# Mutating a minibinder against an archaeal protein kinase

The target was a non-specific serine/threonine protein kinase from a Candidatus Methanomethylophilaceae archaeon, or possibly one domain of it.

Target sequence: MAGVARIGMGAEAVIEETDYLGLHAVRKTRVEKGYRHPVLDSRLRASRTKNEVRVMRDARLSGIRTPVVYDVDLHEGSIVMEFIEGTRVREIIENEPGRIPEVCRMIGESVAKMHNAGVCHGDLTTSNMILTPAGELCILDFSLGATRCDLEGKGVDIHLMERAFSSSHSQATEAFGKVMESYMANVDGAKDIAKRVEDIKGRARYT

Starting minibinder: MSEEEREKLEFLRELMEYQLDVALELLEKGDSKYARKVLIDAARHASRIFDPEFGEFLKKLSKSSAEVIEDFLKEYRKRYR

Predicted starting complex, target first:
Amino acid sequence: MAGVARIGMGAEAVIEETDYLGLHAVRKTRVEKGYRHPVLDSRLRASRTKNEVRVMRDARLSGIRTPVVYDVDLHEGSIVMEFIEGTRVREIIENEPGRIPEVCRMIGESVAKMHNAGVCHGDLTTSNMILTPAGELCILDFSLGATRCDLEGKGVDIHLMERAFSSSHSQATEAFGKVMESYMANVDGAKDIAKRVEDIKGRARYT
Amino acid sequence: MSEEEREKLEFLRELMEYQLDVALELLEKGDSKYARKVLIDAARHASRIFDPEFGEFLKKLSKSSAEVIEDFLKEYRKRYR
Repeated sequence: MAGVARIGMGAEAVIEETDYLGLHAVRKTRVEKGYRHPVLDSRLRASRTKNEVRVMRDARLSGIRTPVVYDVDLHEGSIVMEFIEGTRVREIIENEPGRIPEVCRMIGESVAKMHNAGVCHGDLTTSNMILTPAGELCILDFSLGATRCDLEGKGVDIHLMERAFSSSHSQATEAFGKVMESYMANVDGAKDIAKRVEDIKGRARYT
Repeated sequence: MSEEEREKLEFLRELMEYQLDVALELLEKGDSKYARKVLIDAARHASRIFDPEFGEFLKKLSKSSAEVIEDFLKEYRKRYR
């Protein structure tokens, strides 16, 4: 299994479809790290699991669609949550270009709600977004997220999202422009955030 | 009780209370079947945090009409803060 071969800047987890009390669910389990003392490893995985659930909760309470959390085992570092049916936004952008304006507006609105509530995601890619059959934009994978996110954190979140769009599609600039139009219309402190994003982009070009 | 056990119980209480908020959201959207399943799950967590009487109450509540469930959850949220 090549799951551990993807160890990078973020956490690594095994993801399984499962049944939870008759609900279609996903179990996400953080991988144990044998190079750590077992007590330290267990504590780190528990802490990161707790943070991920709290970020996901706060994101949902801010008014965006996230998976409902059903159960958590902090010792095992596992989360059991709602299985989200629908189409990944990456696939919509690639295969259904006529829907790009609508889905990009939804992305901007959702990210603005999170940021207004002090929540940052840390990995805003179109692969972490699903448009459900009911027409809701669901955001996934809060493993790198934070609460009490400040101006710098919001700027980084937007910069990372822009990079994700640029790497994924030839019309990425126009699509991201629609995201930003919606975001700027709905987020508190839009001008300060926009200036911070430009500052961040300047630093990134020279590192 | 150890500090680790206390932190676990505090987190499970957070999870249960979050689930009560989700159940209310689902009821307001008209998805009462799903809301009841989430409420039953919250009842299980209430039992795990040494509040089995509240757990049993939530299980009974899940069998009530959607209006009764919604009224309770709204009042609970007001007091819970």

All structures here were predicted, and every binding outcome was computed from their interfaces rather than measured.

## Asp41 to Ile

Changing Asp41 to Ile, in the binder's second helix, was computed to be favorable. Aspartate had rested against the target's Tyr20 and hydrogen-bonded to it. Isoleucine gave up that bond but packed against both Tyr20 and Tyr70, while binder Leu15 gained contact with target Val72. The tyrosine rings probably suited a hydrophobic neighbor better than a charged one. This variant became the template, the design on which further mutations were made.

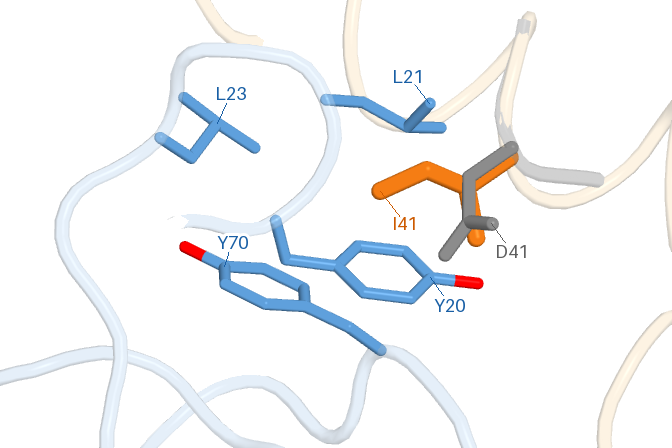
Asp41 to Ile, with the old side chain in gray, the new one in orange, and target Tyr20, Leu21, Leu23 and Tyr70 in blue. Only one of the repeated predictions is pictured each time, with dashes for its possible hydrogen bonds; some don't hold up in repeat predictions, and the text doesn't count them.

## Tyr34 to Phe and Arg48 to Ala

Pairing Tyr34 to Phe with Arg48 to Ala, both in the second helix, left predicted binding about the same. Phenylalanine kept the ring's contacts with target Leu23, Val68, Tyr70 and Glu82 but lost the hydrogen bond to Tyr70. Alanine dropped a salt bridge to target Asp71 and a hydrogen bond to the Val72 backbone. These polar links appeared dispensable, and the template stayed as it was.

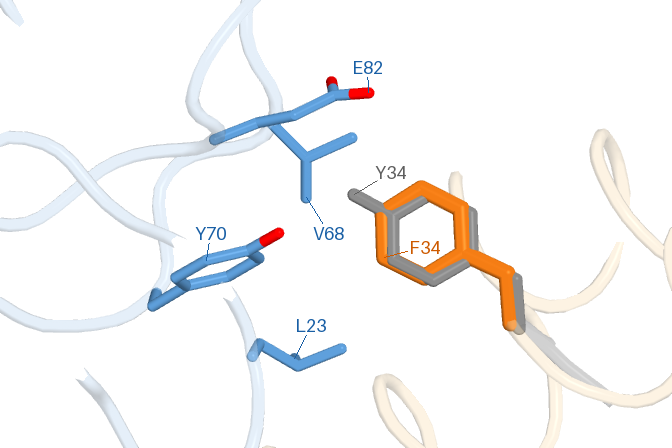
Tyr34 to Phe beside target Leu23, Val68, Tyr70 and Glu82.

## Phe11 to Tyr and Asp21 to Lys

A variant with Phe11 to Tyr and Asp21 to Lys, both in the first helix, underperformed in silico and was set aside. Tyrosine touched the same target residues as phenylalanine: Lys50, Val53, Arg54, Val72 and Leu74. Lysine settled against target Leu61, which aspartate had only grazed. The contacts did not explain the decline. A hydroxyl among nonpolar groups could have been costly, as could a positive charge near the target's arginine-bearing helix, but neither mutation was tested alone.

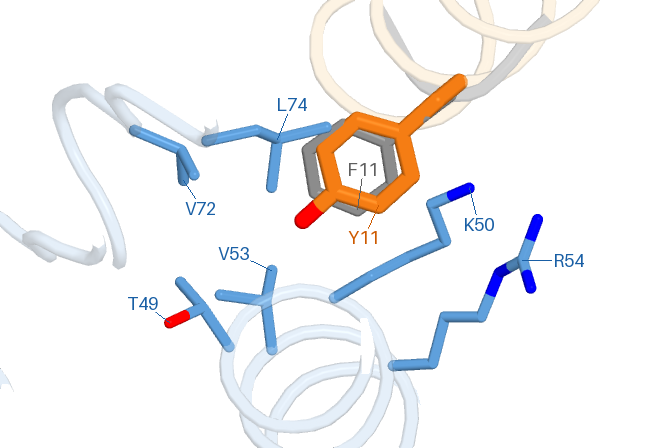
Phe11 to Tyr among target Lys50, Val53, Arg54, Val72 and Leu74.

## Tyr18 to Asp and Lys29 to Asp

The calculation was indifferent to Tyr18 to Asp combined with Lys29 to Asp, so neither first-helix mutation was kept. Asp18 still touched target Arg57, but traded tyrosine's packing and backbone hydrogen bond at Val69 for a salt bridge to Arg60, which binder Val22 now also reached. Replacing Lys29 removed both a salt bridge to target Glu136 and a likely repulsion from Arg60. Gains and losses may have canceled.

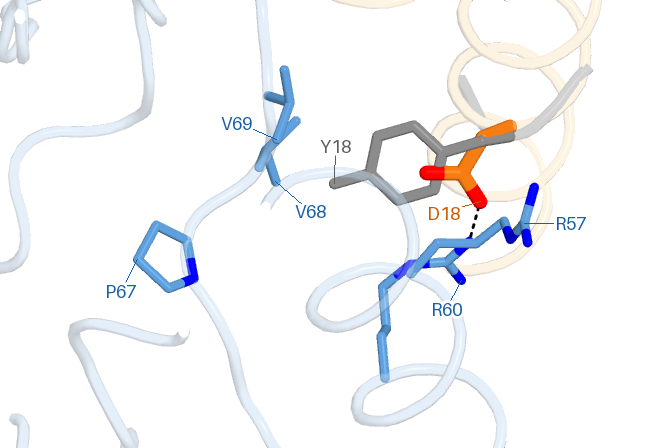
Tyr18 to Asp near target Arg57, Arg60 and Val69.

## Glu25 to Gln

Glu25 to Gln, in the first helix, was computed to be neutral and was not adopted. The salt bridge to target Arg60 gave way to hydrogen bonds with that residue's side chain and backbone, plausibly a fair exchange. Elsewhere, binder Glu4 paired with target Arg43, and binder Phe11 lost touch with target Arg54.

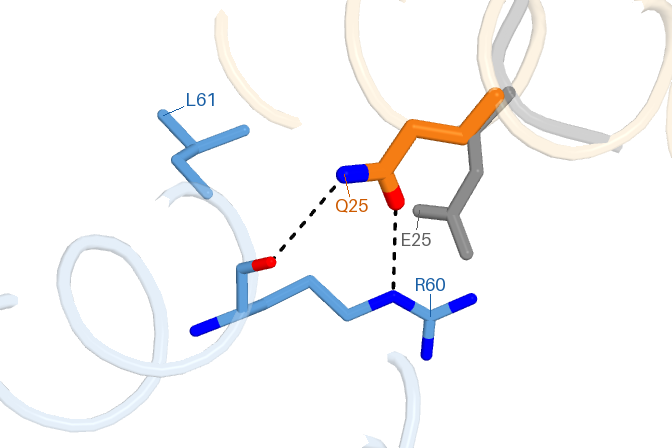
Glu25 to Gln alongside target Arg60 and Leu61.

## Lys8 to Met and Ile41 to Met

With Lys8 to Met and Ile41 to Met, the binder was predicted to bind about as well as the template, which was retained. Either residue at position 8, in the first helix, merely brushed target Leu74. The flexible Met41 kept contact with target Tyr20 and Tyr70 and extended to Leu21, whose backbone gained a hydrogen bond from binder Lys37. Binder Phe11 again lost target Arg54. The longer reach brought no evident net benefit.

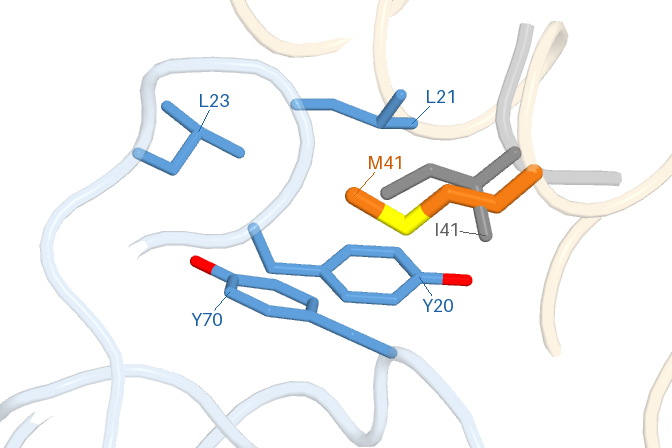
Ile41 to Met with target Tyr20, Leu21, Leu23 and Tyr70.

## His45 to Phe and Phe50 to Gly

Together, His45 to Phe and Phe50 to Gly outperformed the template in silico. In the second helix, His45 had lain against target Asp71 and hydrogen-bonded to the Tyr70 backbone; phenylalanine kept only the Asp71 contact. Position 50, in a loop, had no lasting contact with the target before or after.

No new contact accounted for the gain. Phenylalanine may have been easier to bury than histidine, or glycine may have relaxed the loop, and their effects could not be separated. Both joined Ile41 in the new template.

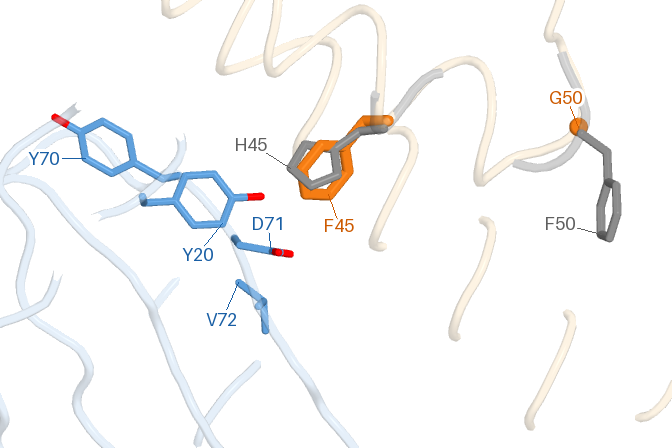
His45 to Phe and Phe50 to Gly, shown with target Tyr20, Tyr70, Asp71 and Val72.

## Phe11 to Val

Shrinking Phe11 to Val made little difference to predicted binding, and phenylalanine stayed. Valine still touched target Lys50 and Leu74 but fell short of Val53, Arg54 and Val72. New interactions may have compensated: binder Glu7 and Glu10 formed salt bridges with target Lys50 and Arg54, respectively, and binder Tyr18 met target Arg60.

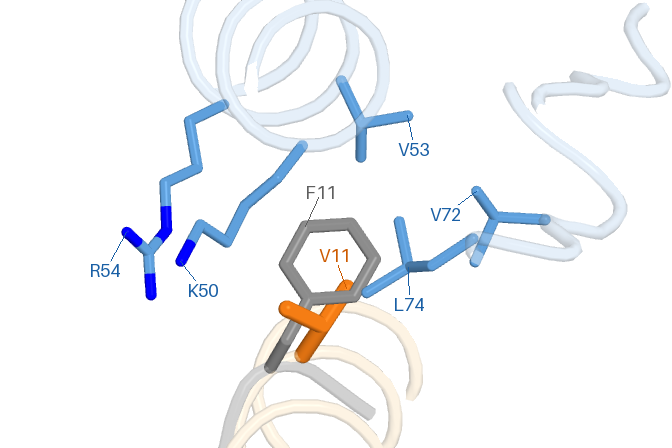
Phe11 to Val facing target Lys50, Val53, Arg54, Val72 and Leu74.

## Leu15 to Trp

Leu15 to Trp, in the first helix, was neither favored nor disfavored by the calculation. Leucine had sat against target Val69 and Val72, whereas tryptophan contacted Val53, Arg57 and Val69. The bulky ring seemed to gain at its neighbors' expense, since binder Phe11 lost target Val53 and Arg54, and binder Gln19 lost its hydrogen bond to the target's Tyr70 backbone. The template kept leucine.

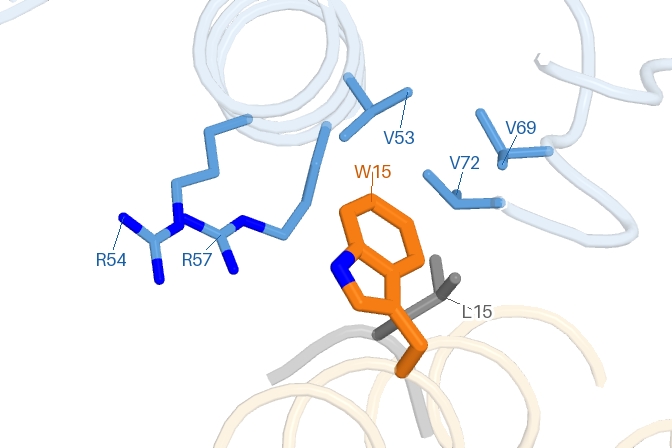
Leu15 to Trp amid target Val53, Arg54, Arg57, Val69 and Val72.

## Tyr18 to Asp and Arg48 to Val

Combining Tyr18 to Asp with Arg48 to Val roughly matched the template in silico, and neither was carried forward. Asp18 again exchanged target Val69 for a salt bridge to Arg60, while Val48 abandoned the bridge to target Asp71. Target Arg60 also gained contact with binder Val22 and was no longer close to binder Lys29, though binder Asp21 slipped off target Leu61. A better charge balance around Arg60 perhaps offset the losses.

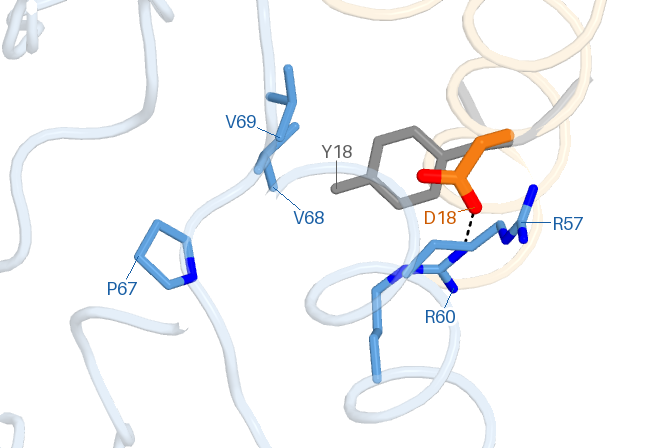
Tyr18 to Asp opposite target Arg57, Arg60 and Val69.

## Glu7 to Gln and Arg48 to Val

Predicted binding held steady with Glu7 to Gln and Arg48 to Val, leaving the template unchanged. Position 7, in the first helix, only skimmed target Lys50 with or without its charge. Valine again removed the salt bridge to target Asp71, this time with no replacement, suggesting that the bridge contributed little.

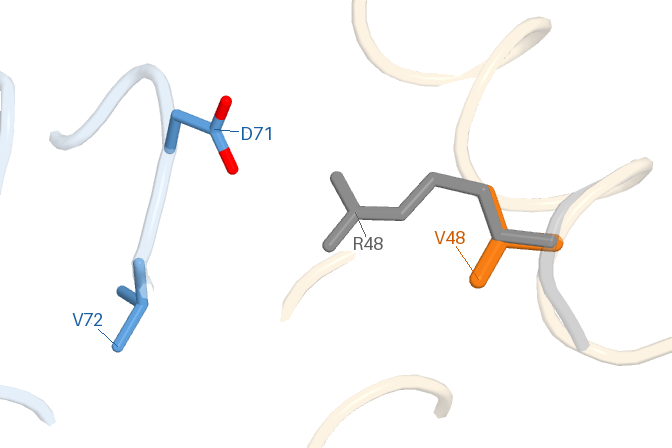
Arg48 to Val near target Asp71 and Val72.

## Ile41 to Phe

Ile41 to Phe was computed to be about as favorable as the template and was not kept. The ring added target Leu21 and Leu23 to the existing Tyr20 and Tyr70 contacts. Binder Arg48 gained a hydrogen bond to the target's Val72 backbone, and binder Asp21 lost target Leu61. Isoleucine apparently already supplied enough hydrophobic surface for this patch.

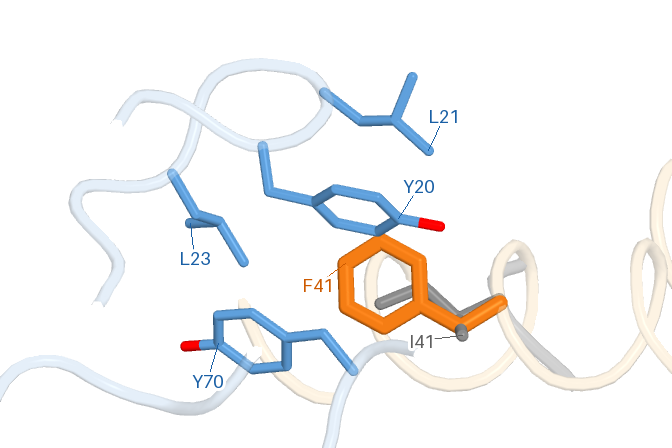
Ile41 to Phe against target Tyr20, Leu21, Leu23 and Tyr70.

## Tyr34 to Phe

On its own, Tyr34 to Phe was predicted to bind neither better nor worse, so tyrosine remained. The ring still lay against target Leu23, Val68, Tyr70 and Glu82, and only the hydrogen bond to Tyr70 disappeared. This isolated the hydroxyl, which may have been as well satisfied by water as by the target.

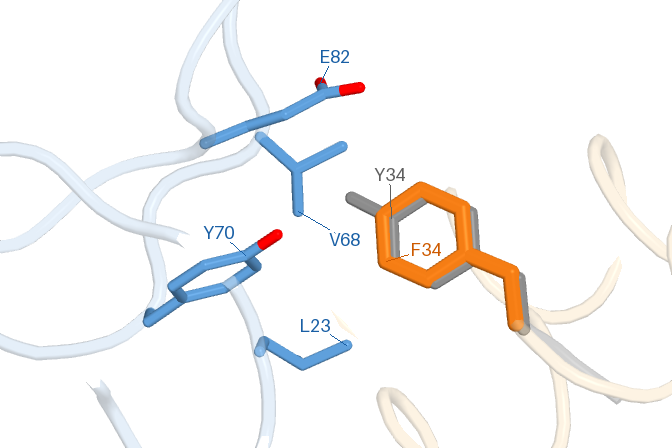
Tyr34 to Phe with target Leu23, Val68, Tyr70 and Glu82.

## Gln19 to Glu

The calculation showed no clear preference for Gln19 to Glu, in the first helix, and the template stood. Glutamine had hydrogen-bonded to the target backbone at Val69 and Tyr70. Glutamate, whose charged side chain cannot donate hydrogen bonds, made only glancing contact with those residues and Val68. Binder Leu15 and Phe45 also lost target Val69 and Asp71, respectively, while binder Arg48 gained a bond to the target's Val72 backbone. The contacts did not explain why so much loss was tolerated.

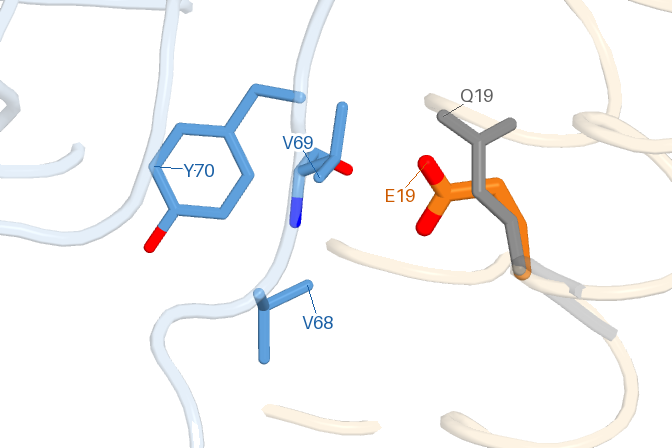
Gln19 to Glu beside target Val68, Val69 and Tyr70.

## Glu14 to Asp and Tyr18 to Phe

Glu14 to Asp plus Tyr18 to Phe, both in the first helix, came out level in silico and went no further. The shorter Asp14 lost the salt bridges to target Arg54 and Arg57. Phe18 let go of target Val69 and leaned on Arg57 and Arg60. Binder Val22 also reached Arg60, while binder Phe11 lost Arg54. Aromatic rings often pair well with arginine, which may have softened the losses.

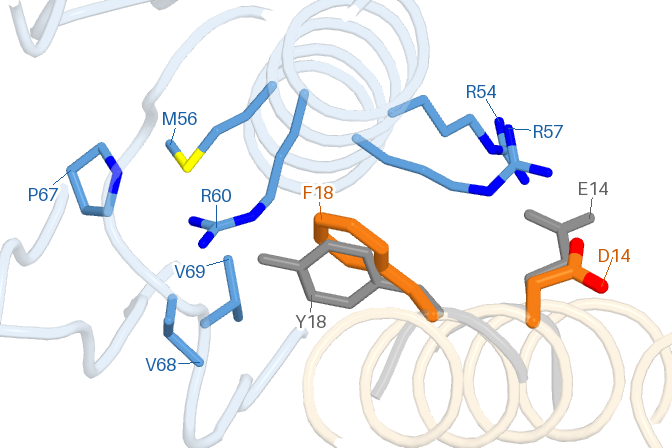
Glu14 to Asp and Tyr18 to Phe near target Arg54, Arg57, Arg60 and Val69.

## Glu7 to Ala and Ile41 to Leu

A variant carrying Glu7 to Ala and Ile41 to Leu was predicted to bind much like the template and did not replace it. Position 7 remained at the fringe of target Lys50. Leucine kept target Tyr70 but lost Tyr20, hinting that nonpolar character mattered more at position 41 than exact shape.

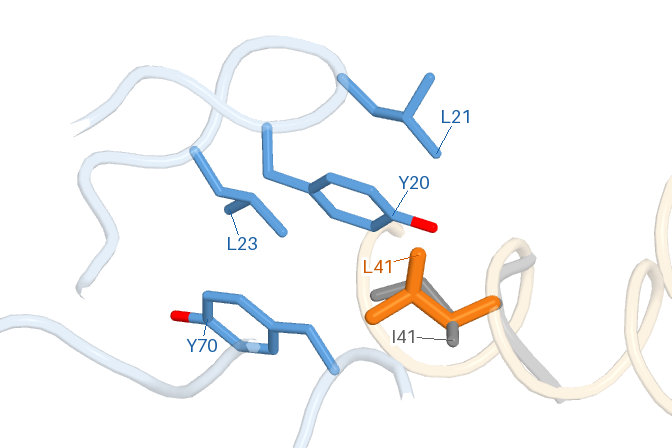
Ile41 to Leu alongside target Tyr20, Leu21, Leu23 and Tyr70.

## Arg48 to Leu

Arg48 to Leu had no appreciable computed effect and was not retained. Leucine made no persistent target contact, but binder Arg44 left target Leu21, took over the salt bridge to Asp71 and hydrogen-bonded to Tyr20. That substitution may not have been needed, since alanine and valine had been tolerated at position 48 without it.

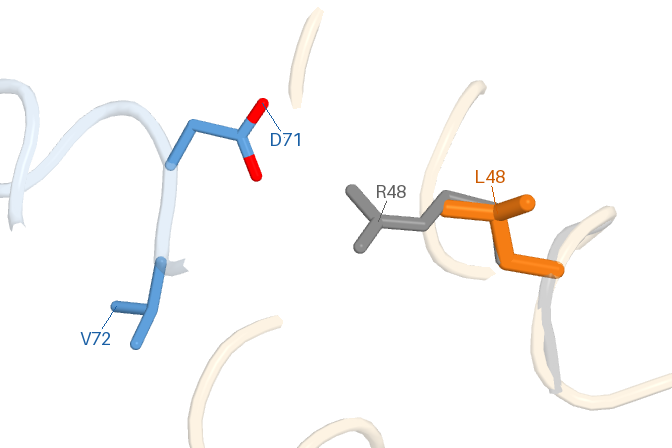
Arg48 to Leu next to target Asp71 and Val72.

## The final design

The best design carried Asp41 to Ile, His45 to Phe and Phe50 to Gly. It was predicted to bind far better than the starting minibinder, with a confidently modeled interface.

Final sequence: MSEEEREKLEFLRELMEYQLDVALELLEKGDSKYARKVLIIAARFASRIGDPEFGEFLKKLSKSSAEVIEDFLKEYRKRYR

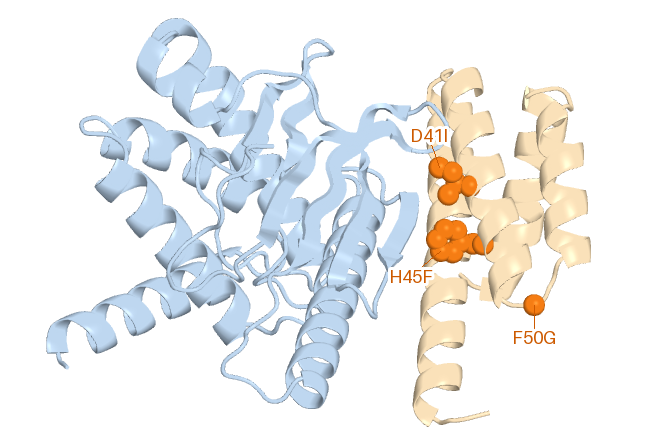
The final complex, with the target in pale blue, the binder in pale orange and the mutated side chains as orange spheres.

## What this target wants from a binder

The predictions favored two helices covering the target's Val68 to Val72 stretch and the neighboring Tyr20 and Leu23. Binder Phe11, Leu15, Tyr18, Val22, Tyr34, Ile41 and Phe45 supplied most of the packing. The clearest preference was for a hydrophobic side chain at position 41: isoleucine beat aspartate, and variants with methionine, phenylalanine or leucine did about as well as isoleucine. Phe45 and Gly50 were favored as a pair. Either phenylalanine or tyrosine served at position 34, and positions 11 and 15 accepted nonpolar side chains of different sizes.

Polar contacts looked more negotiable. Binder Glu14 and Glu25 paired with target arginines, Gln19 with the target backbone and Arg48 with target Asp71, yet each could be altered with little net change in predicted binding.

The calculations argued against aspartate at position 41 and against combining Tyr11 with Lys21. They also gave no reason to add bulk at positions 15 or 41 merely to touch more of the target.